# Fitting an antibody to a sulfurtransferase, side chain by side chain

How does an antibody hold a surface that mixes acidic, basic and greasy side chains? Charges give up favorable interactions with water when buried and need partners in return, while nonpolar groups need a close fit. This site, on a sulfurtransferase from a Paracoccaceae bacterium, poses both problems.

The target sequence, possibly a single domain of the protein: MGNASGFCVTEALPQEAWSELSSRQSACLVDVRTKEEWTFVGVPNLESLGKKVIFVEWQEYPRMSYNPSFVDRLMEEIGEQPVDDLYFICRSGVRSMEAAHVVSSHLSSLGKKIRCVNVAEGFEGTLNMEKHRGGHSGWKARNLAWYQY

The starting antibody Fv, with its heavy and light variable domains: VH: EVQLQESGPSLVKPSQTLSLTCSVTGDPIRLLDISWIRKFPGNKLEYMGYIDDDGDTSYHPSLKSRISITRDTSKNQHYLQLSSVTTEDTATYYCANSYLDYWGEGTLVTVSA VL: DIVLTQSPATLSVTPGDSVSLSCRASQSIIVLLHWYQQKSHESPRLLIKYASFSVSGIPSRFSGSGSGTDFTLSINSVETEDFGMYFCQQNYSTSQTFGGGTKLEIK

A model of the two together, with the target as the first chain:
């Protein structure tokens, strides 16, 4: 299960991602939502795991156009730290899936063996019948640590 | 398993509004992001637009003045309306999920006097 | 709009031949390029996602490569069921577009 270069992008539910982030020192979480979403919706909180979330926008508000600096900024945020797994999270899993594939292709072109994993359901999950998020699926609905600004 | 099915009239007169329904079964919560695509005679595909999980829409610029994509989440249905049609709107119309990996069977709509 | 130019328009081959289909984008789309097959009277079928990633249920003879503006779909040892239309599609822009298609036909 992979591409022509032998890399693949996998998925994990939020609680599975939490478990891996807890147990694996070289696993990192990347939040690819917009700055506005981080500010007003809230963000994952990894303080109890001794980790920080990496924040790099995949798309930029208000037009939601692709951020051309995304890969460069992510590599800069990672720096020299040892990373074996990158977990990508957005609102509901769509943007983060795209980001995971782009990063996986980039890392493969550099010969790096880093797994890229999409956090299925995302931070807020999908809308319910009343157009509310956060009650049915996602990081918040799974009662994982987060905070609002 | 996710299934998508288009329905609506197969013949529409010029200047009328084309109205189609996409019915979603299987895992409807994950398919609130629905795209509409059409295939013209001659095998040309055109992405028409989508409605995302917020209910926000994005439309192809050439259609923006004539197109409306809406949904009714209580019925797991999405709707396409295209106003002021001409014979150039004759095409097979598809609905698909946001990843374009689940497609409906398509429905041919002919615009003819 | 981002224009995707596919070439050749028609490719005539004998089963067993290996072939390459080209898709060129009018600007860089990094790897946000996807390949579809459409046979007569069927809906499009996703073959390759994100330029080079395999799709479950698709035969391994299909592979994709490229990034930026130049992309290739390769079919190693064409089989009789492979004849039909092939399209590339980009979702780099919210105004998503398809290429004009390549018809793969029996020689």
């Amino acid at each position: 299960m992979g591409n022509a270069s032998g890399f693949c992008v996998t998925e994990a539910l939020p609680q599975e991602a939490w478990s891996e982030l807890s147990s694996r020192q070289s696993a990192c979480l990347v939040d690819v939502r917009t700055k506005e979403e981080w500010t007003f919706v809230g963000v994952p909180n990894l303080e109890s795991l001794g980790k920080k979330v990496i924040f790099v926008e995949w798309q930029e508000y208000p037009r939601m156009s692709y951020n051309p600096s995304f890969v460069d900024r992510l590599m800069e945020e990672i720096g020299e730290q040892p990373v074996d797994d990158l977990y990508f999270i957005c609102r509901s899993g769509v943007r983060s899936m795209e980001a995971a594939h782009v990063v996986s292709s980039h890392l493969s072109s550099l010969g790096k063996k880093i797994r890229c994993v999409n956090v299925a359901e995302g931070f807020e999950g999908t809308l319910n019948m009343e157009k509310h998020r956060g009650g049915h699926s996602g990081w918040k609905a799974r009662n994982l640590a987060w905070y609002q600004y | 398993e996710v299934q998508l099915q288009e329905s609506g009239p197969s013949l529409v007169k010029p200047s009328q509004t084309l109205s189609l329904t996409c019915s979603v079964t299987g895992d409807p919560i994950r398919l609130l992001d629905i795209s509409w695509i059409r295939k013209f005679p001659g095998n040309k595909l055109e992405y028409m637009g989508y409605i995302d999980d917020d209910g926000d829409t994005s439309y192809h610029p050439s259609l923006k003045s004539r197109i409306s994509i809406t949904r009714d989440t209580s019925k797991n249905q999405h709707y396409l309306q295209l106003s002021s049609v001409t014979t150039e709107d004759t095409a097979t119309y598809y609905c698909a999920n946001s990843y374009l990996d689940y497609w409906g069977e398509g429905t041919l709509v002919t615009v003819s006097a | 709009d981002i224009v995707l130019t596919q070439s050749p328009a028609t490719l005539s081959v004998t089963p067993g031949d290996s072939v390459s289909l080209s898709c060129r984008a009018s600007q860089s789309i990094i790897v946000l390029l996807h390949w579809y097959q459409q046979k007569s009277h069927e809906s499009p079928r996703l073959l390759i996602k994100y330029a080079s990633f395999s799709v479950s249920g698709i035969p391994s003879r299909f592979s994709g490569s490229g990034s930026g503006t130049d992309f290739t779909l390769s079919i190693n040892s064409v089989e009789t069921e492979d004849f039909g239309m092939y399209f590339c599609q980009q979702n780099y822009s919210t105004s998503q577009t398809f290429g004009g298609g390549t018809k793969l036909e029996i020689k």

Residues are numbered sequentially along each chain, not by an antibody convention. Antibody residues are marked heavy or light, and the rest belong to the target. All structures and binding effects here are computed, and none has been tested experimentally.

At the start, heavy D53 and D54 form salt bridges with R133, and heavy D54 also pairs with R91. The light chain lies against Y66 and a helix carrying E98, H101 and V102.

## 1. What does heavy L100R do in CDR-H3?

Heavy L100 has no steady contact with the target. The arginine variant scores above the starting design and becomes the running best.

Heavy R100 only grazes E11, though a positive charge near that carboxylate may be favorable even without a salt bridge. The light chain also adjusts: light L32 trades W58 and V102 for Y66, which light I30 lets go. The gain could come from either effect.

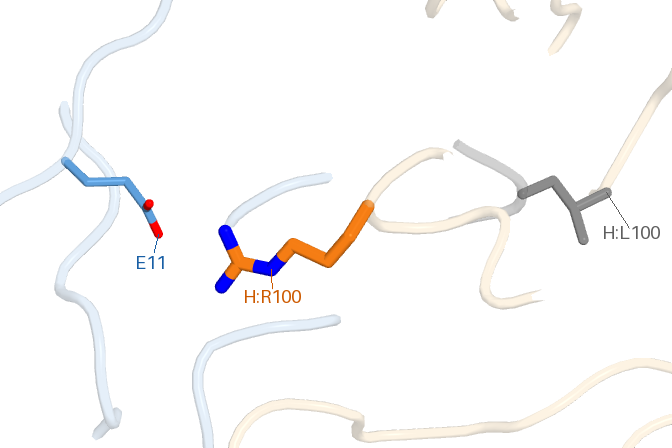
Heavy L100R near E11, with the old binder laid onto the new pose; close-ups show the old side chain in gray, the new one in orange and target residues in blue. Only one of the repeated predictions is pictured each time, with dashes for its possible hydrogen bonds; some don't hold up in repeat predictions, and the text doesn't count them.

## 2. How does light L32F suit CDR-L1?

Light L32 now packs against Y66. Phenylalanine in its place brings a large predicted loss, so the leucine stays.

The variant has no reliably modeled binding arrangement. One aromatic ring beside another can be attractive, but this spot probably lacks room for something larger and stiffer than leucine.

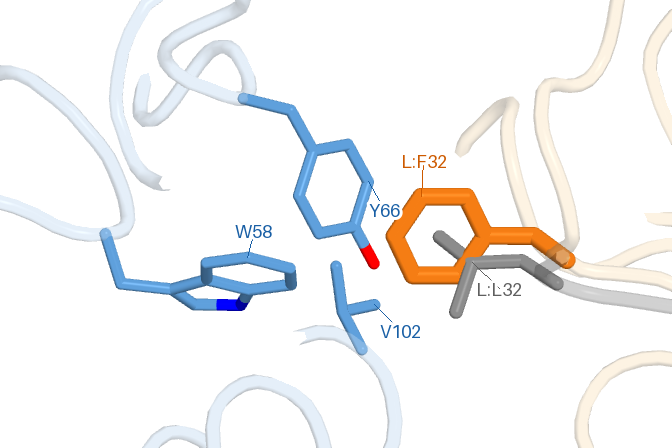
Light L32F with target W58, Y66 and V102.

## 3. What happens with heavy Y99W?

Heavy Y99 lay against M97 at the start but has no consistent partner in the running best. Tryptophan underperforms in silico and is dropped.

The larger ring finds no steady partner either. It may add bulk with nothing in return, although the contacts do not explain the loss.

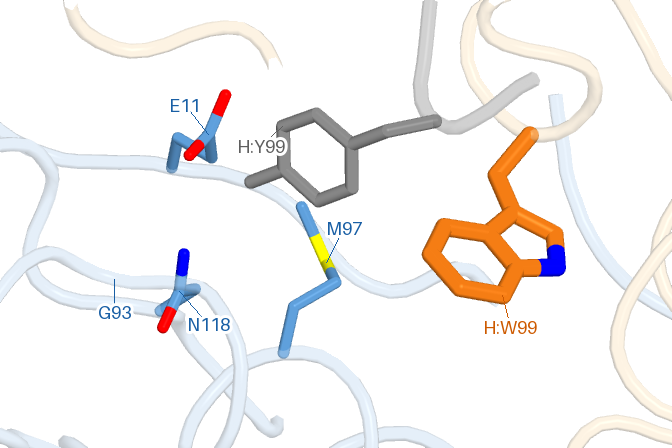
Heavy Y99W with target E11, G93, M97 and N118.

## 4. What about heavy Y99R?

The same unengaged tyrosine now gives way to a flexible, positively charged side chain. This replacement is predicted to improve binding and joins heavy R100 in the running best.

Heavy R99 forms a salt bridge with E11, and heavy D54 picks up packing against L127. Arginine likely helps by offering E11 a complementary charge, which neither aromatic residue can do.

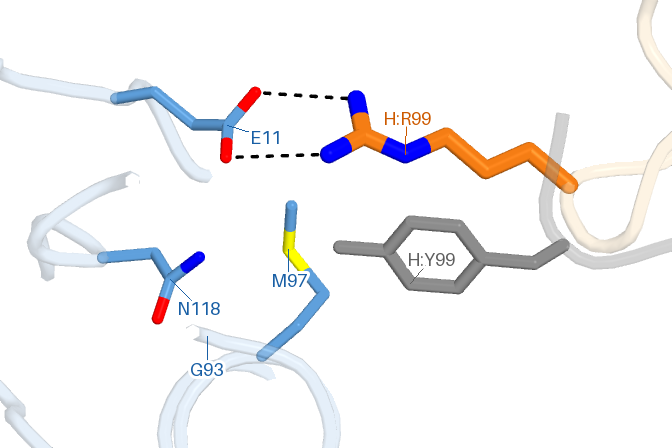
Heavy Y99R with target E11, G93, M97 and N118.

## 5. How does heavy D54Y fare in CDR-H2?

Heavy D54 pairs with R133 and rests against L127. The tyrosine variant scores below the running best and is set aside.

The tyrosine packs against R91 and the antibody shifts. Heavy D53 gains a salt bridge with R91, heavy I29 meets T126 and light V31 reaches S105, while light L32 leaves E98. These new contacts apparently cannot repay the cost of the shift and of removing an acid from a basic patch.

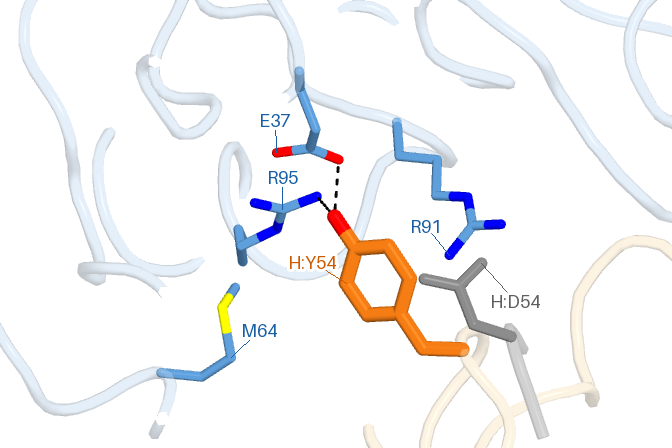
Heavy D54Y with target E37, M64, R91 and R95, the old binder laid onto the new pose.

## 6. What does light N91S/T94K do in CDR-L3?

Light N91, originally hydrogen-bonded to E98, now only brushes E98 and Y66, and light T94 has no lasting contact. Together the replacements give a predicted gain, and both are carried forward.

Light S91 brushes the same two residues, and light K94 finds no steady partner. The contacts leave the gain unexplained, and neither replacement can be credited alone.

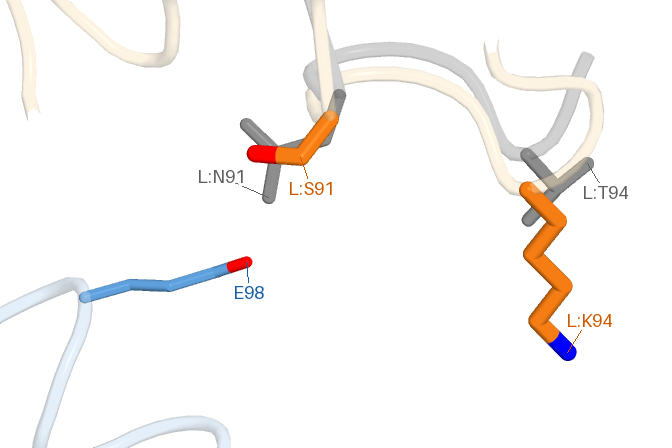
Light N91S/T94K with target E98.

## 7. What follows from pairing heavy R30N with light L32Y?

Heavy R30, in CDR-H1, forms a salt bridge with E121, while light L32 packs against Y66 and E98. The double variant scores far below the running best and is discarded.

No dependable model of the complex emerges. The tyrosine is a natural suspect, since phenylalanine alone had a similar effect at this position. Asparagine also removes a positive charge, however, and this variant cannot separate the two.

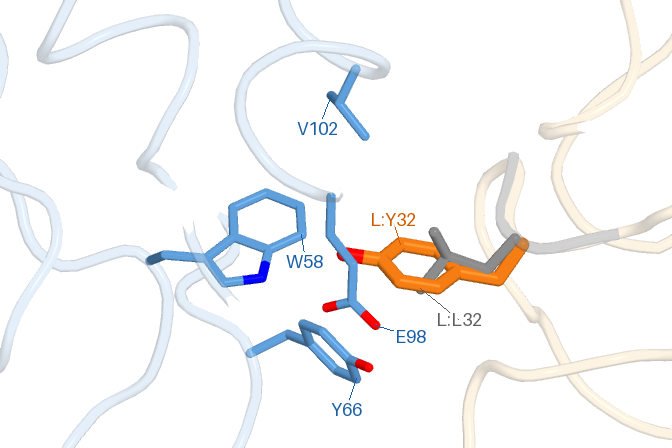
Light L32Y with target W58, Y66, E98 and V102, the variant laid onto the earlier design's pose.

## 8. Does light K49R matter in the framework?

Light K49 sits just before CDR-L2 and makes glancing contact with H101. Arginine keeps the charge, yet is expected to hurt binding, and the lysine remains.

Light R49 touches H101 just as faintly, while light F53 loses its packing against G2. The broader guanidinium group may disturb the neighboring loop, but the evidence is thin.

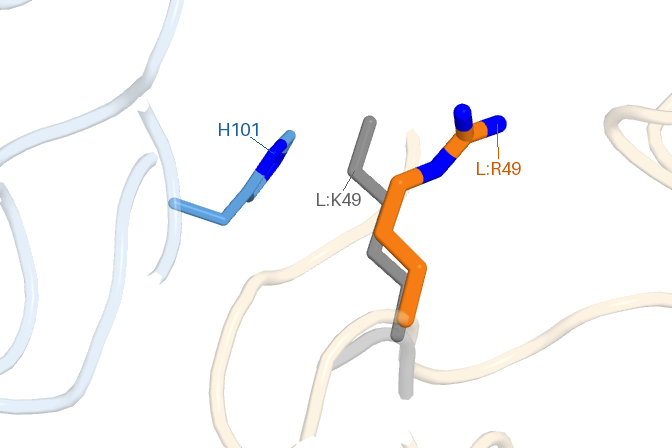
Light K49R with target H101.

## 9. What is the effect of light Y50L?

Light Y50, in CDR-L2, lies against E98 and H101 on the target helix. Leucine is predicted to impair binding severely and is not kept.

The model no longer places the antibody with confidence. A flat ring with a polar hydroxyl plausibly suits a glutamate and a histidine better than a shorter, branched hydrocarbon does.

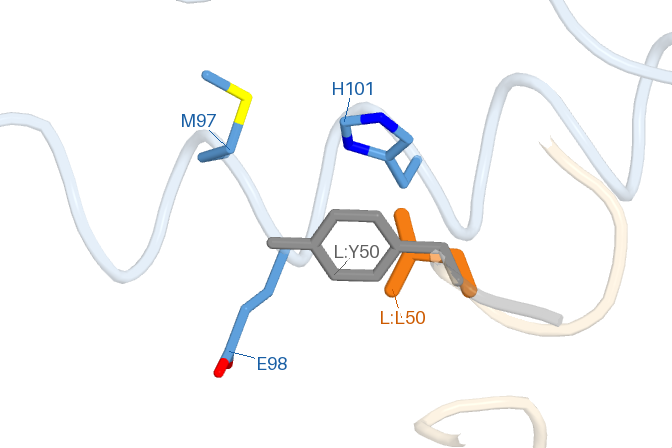
Light Y50L with target M97, E98 and H101, the variant laid onto the earlier design's pose.

## 10. How does heavy R30H compare?

This time heavy R30, the partner of E121, changes alone. The variant scores about level with the running best, which keeps its arginine.

Histidine makes no steady contact. Heavy L32 gains packing against T126, while light I30 loses Y66 and light F53 loses G2. The E121 salt bridge thus looks dispensable, which adds suspicion to light L32Y in variant 7, though asparagine alone remains untested.

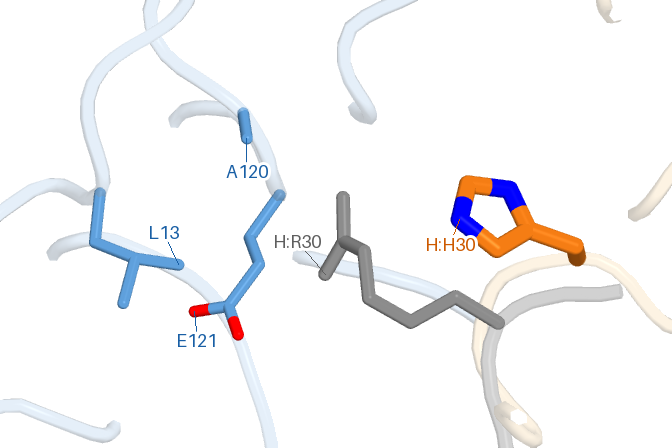
Heavy R30H with target L13, A120 and E121.

## 11. What does light S56K change?

Light S56, at the end of CDR-L2, just skims M1. Lysine leaves predicted binding essentially unchanged and is not adopted.

The new side chain has no regular contact with the target. It probably stays in solvent, where an unpaired charge costs little and earns little.

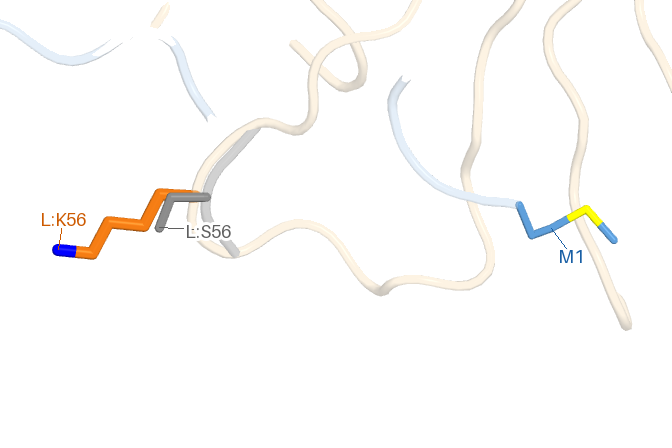
Light S56K with target M1.

## 12. What happens when heavy R99E reverses a charge?

Heavy R99 holds the salt bridge with E11. The glutamate variant performs about the same in silico, and the running best stands.

Heavy E99 has no steady partner, but heavy R100 takes over the bridge to E11. Light F53 also loses G2. The neighboring arginine seems to compensate, suggesting that E11 can take its positive partner from either position.

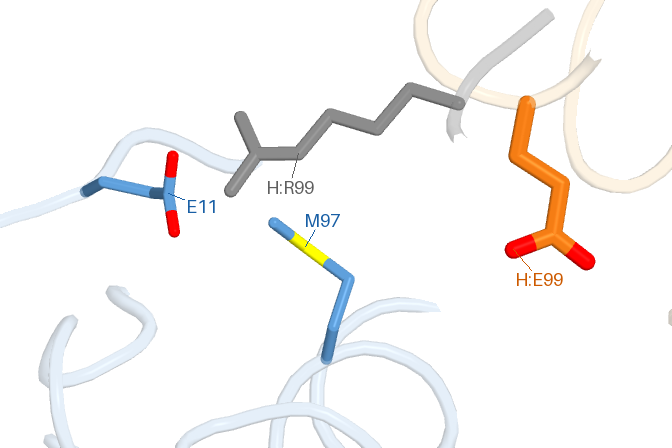
Heavy R99E with target E11 and M97.

## 13. How does light V31I sit against the helix?

Light V31, in CDR-L1, packs against V102. Isoleucine, one carbon larger, outperforms it in silico and enters the running best.

Light I31 reaches both H101 and V102. Meanwhile light I30 leaves V102, and light F53 and S54 lose their contacts with G2. Fuller coverage of the helix by this side chain probably outweighs those losses.

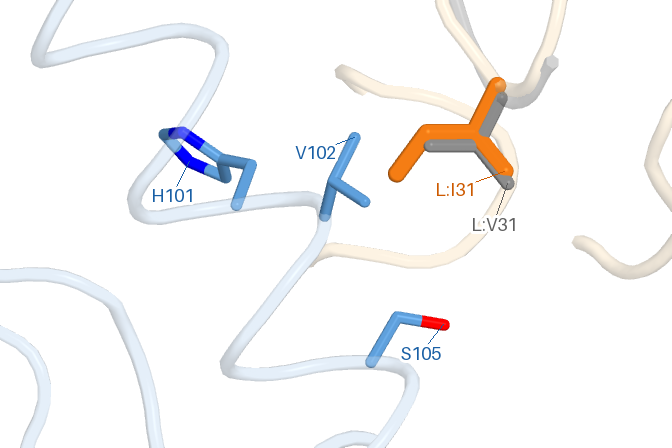
Light V31I with target H101, V102 and S105.

## 14. What does light F53L/Y92F do?

Light F53 covers H101, S104 and S105, while light Y92 packs against Y66 and makes a backbone hydrogen bond to it. The pair brings a large predicted loss, and neither replacement is retained.

Light L53 scarcely reaches H101. Light F92 still packs against Y66 but lacks the hydrogen bond, and light L32 loses Y66 as light I30 regains V102. Reduced helix coverage and a looser hold on Y66 are both plausible causes, and the blame cannot be divided.

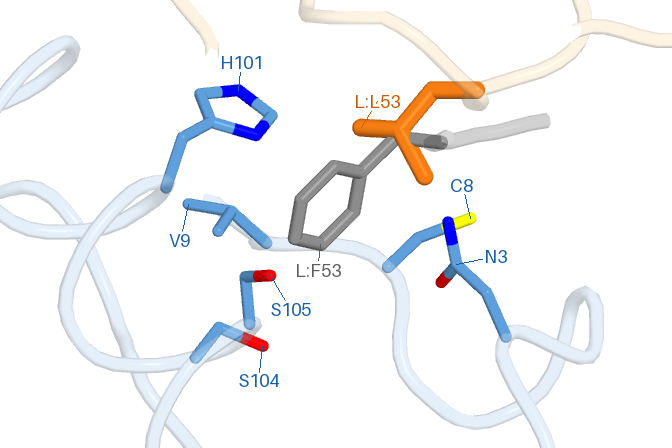
Light F53L with target N3, C8, V9, H101, S104 and S105.

## What this target wants

The best design overall is variant 13, carrying heavy Y99R/L100R and light V31I/N91S/T94K. It scores far above the start, and its interface is predicted with confidence.

Its sequence: VH: EVQLQESGPSLVKPSQTLSLTCSVTGDPIRLLDISWIRKFPGNKLEYMGYIDDDGDTSYHPSLKSRISITRDTSKNQHYLQLSSVTTEDTATYYCANSRRDYWGEGTLVTVSA VL: DIVLTQSPATLSVTPGDSVSLSCRASQSIIILLHWYQQKSHESPRLLIKYASFSVSGIPSRFSGSGSGTDFTLSINSVETEDFGMYFCQQSYSKSQTFGGGTKLEIK

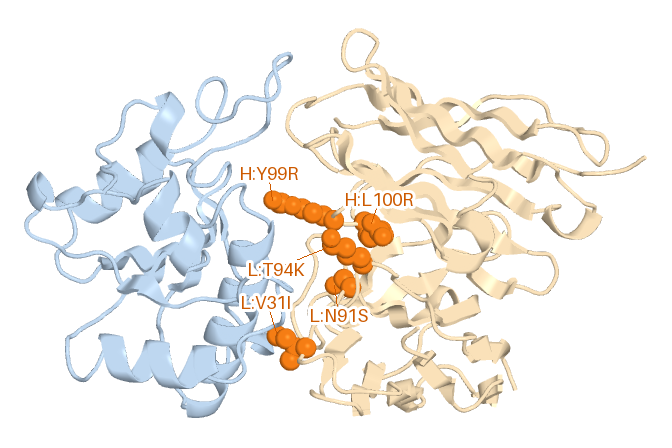
The final complex, with the target in pale blue, the binder in pale orange and side chains that differ from the start as orange spheres.

On the heavy chain, the predictions favor complementary charges. Heavy D54 supplies an acid for R91 and R133, and an arginine at heavy 99 or 100 serves E11. Heavy L32 and D53 add packing against T126, while the bridge from heavy R30 to E121 appears optional.

On the light chain, they favor a close fit. That means isoleucine at light 31 against H101 and V102, leucine at light 32 against Y66 and E98, and tyrosine at light 50 across E98 and H101. Light F53 covers the helix, and light I30 and Y92 pack against Y66. Light S91 and K94 are supported only as a pair.

The predictions argue against aromatic rings at light 32, tyrosine at heavy 54, tryptophan at heavy 99 and arginine at light 49. They also strongly disfavor leucine at light 50 and the light F53L/Y92F combination.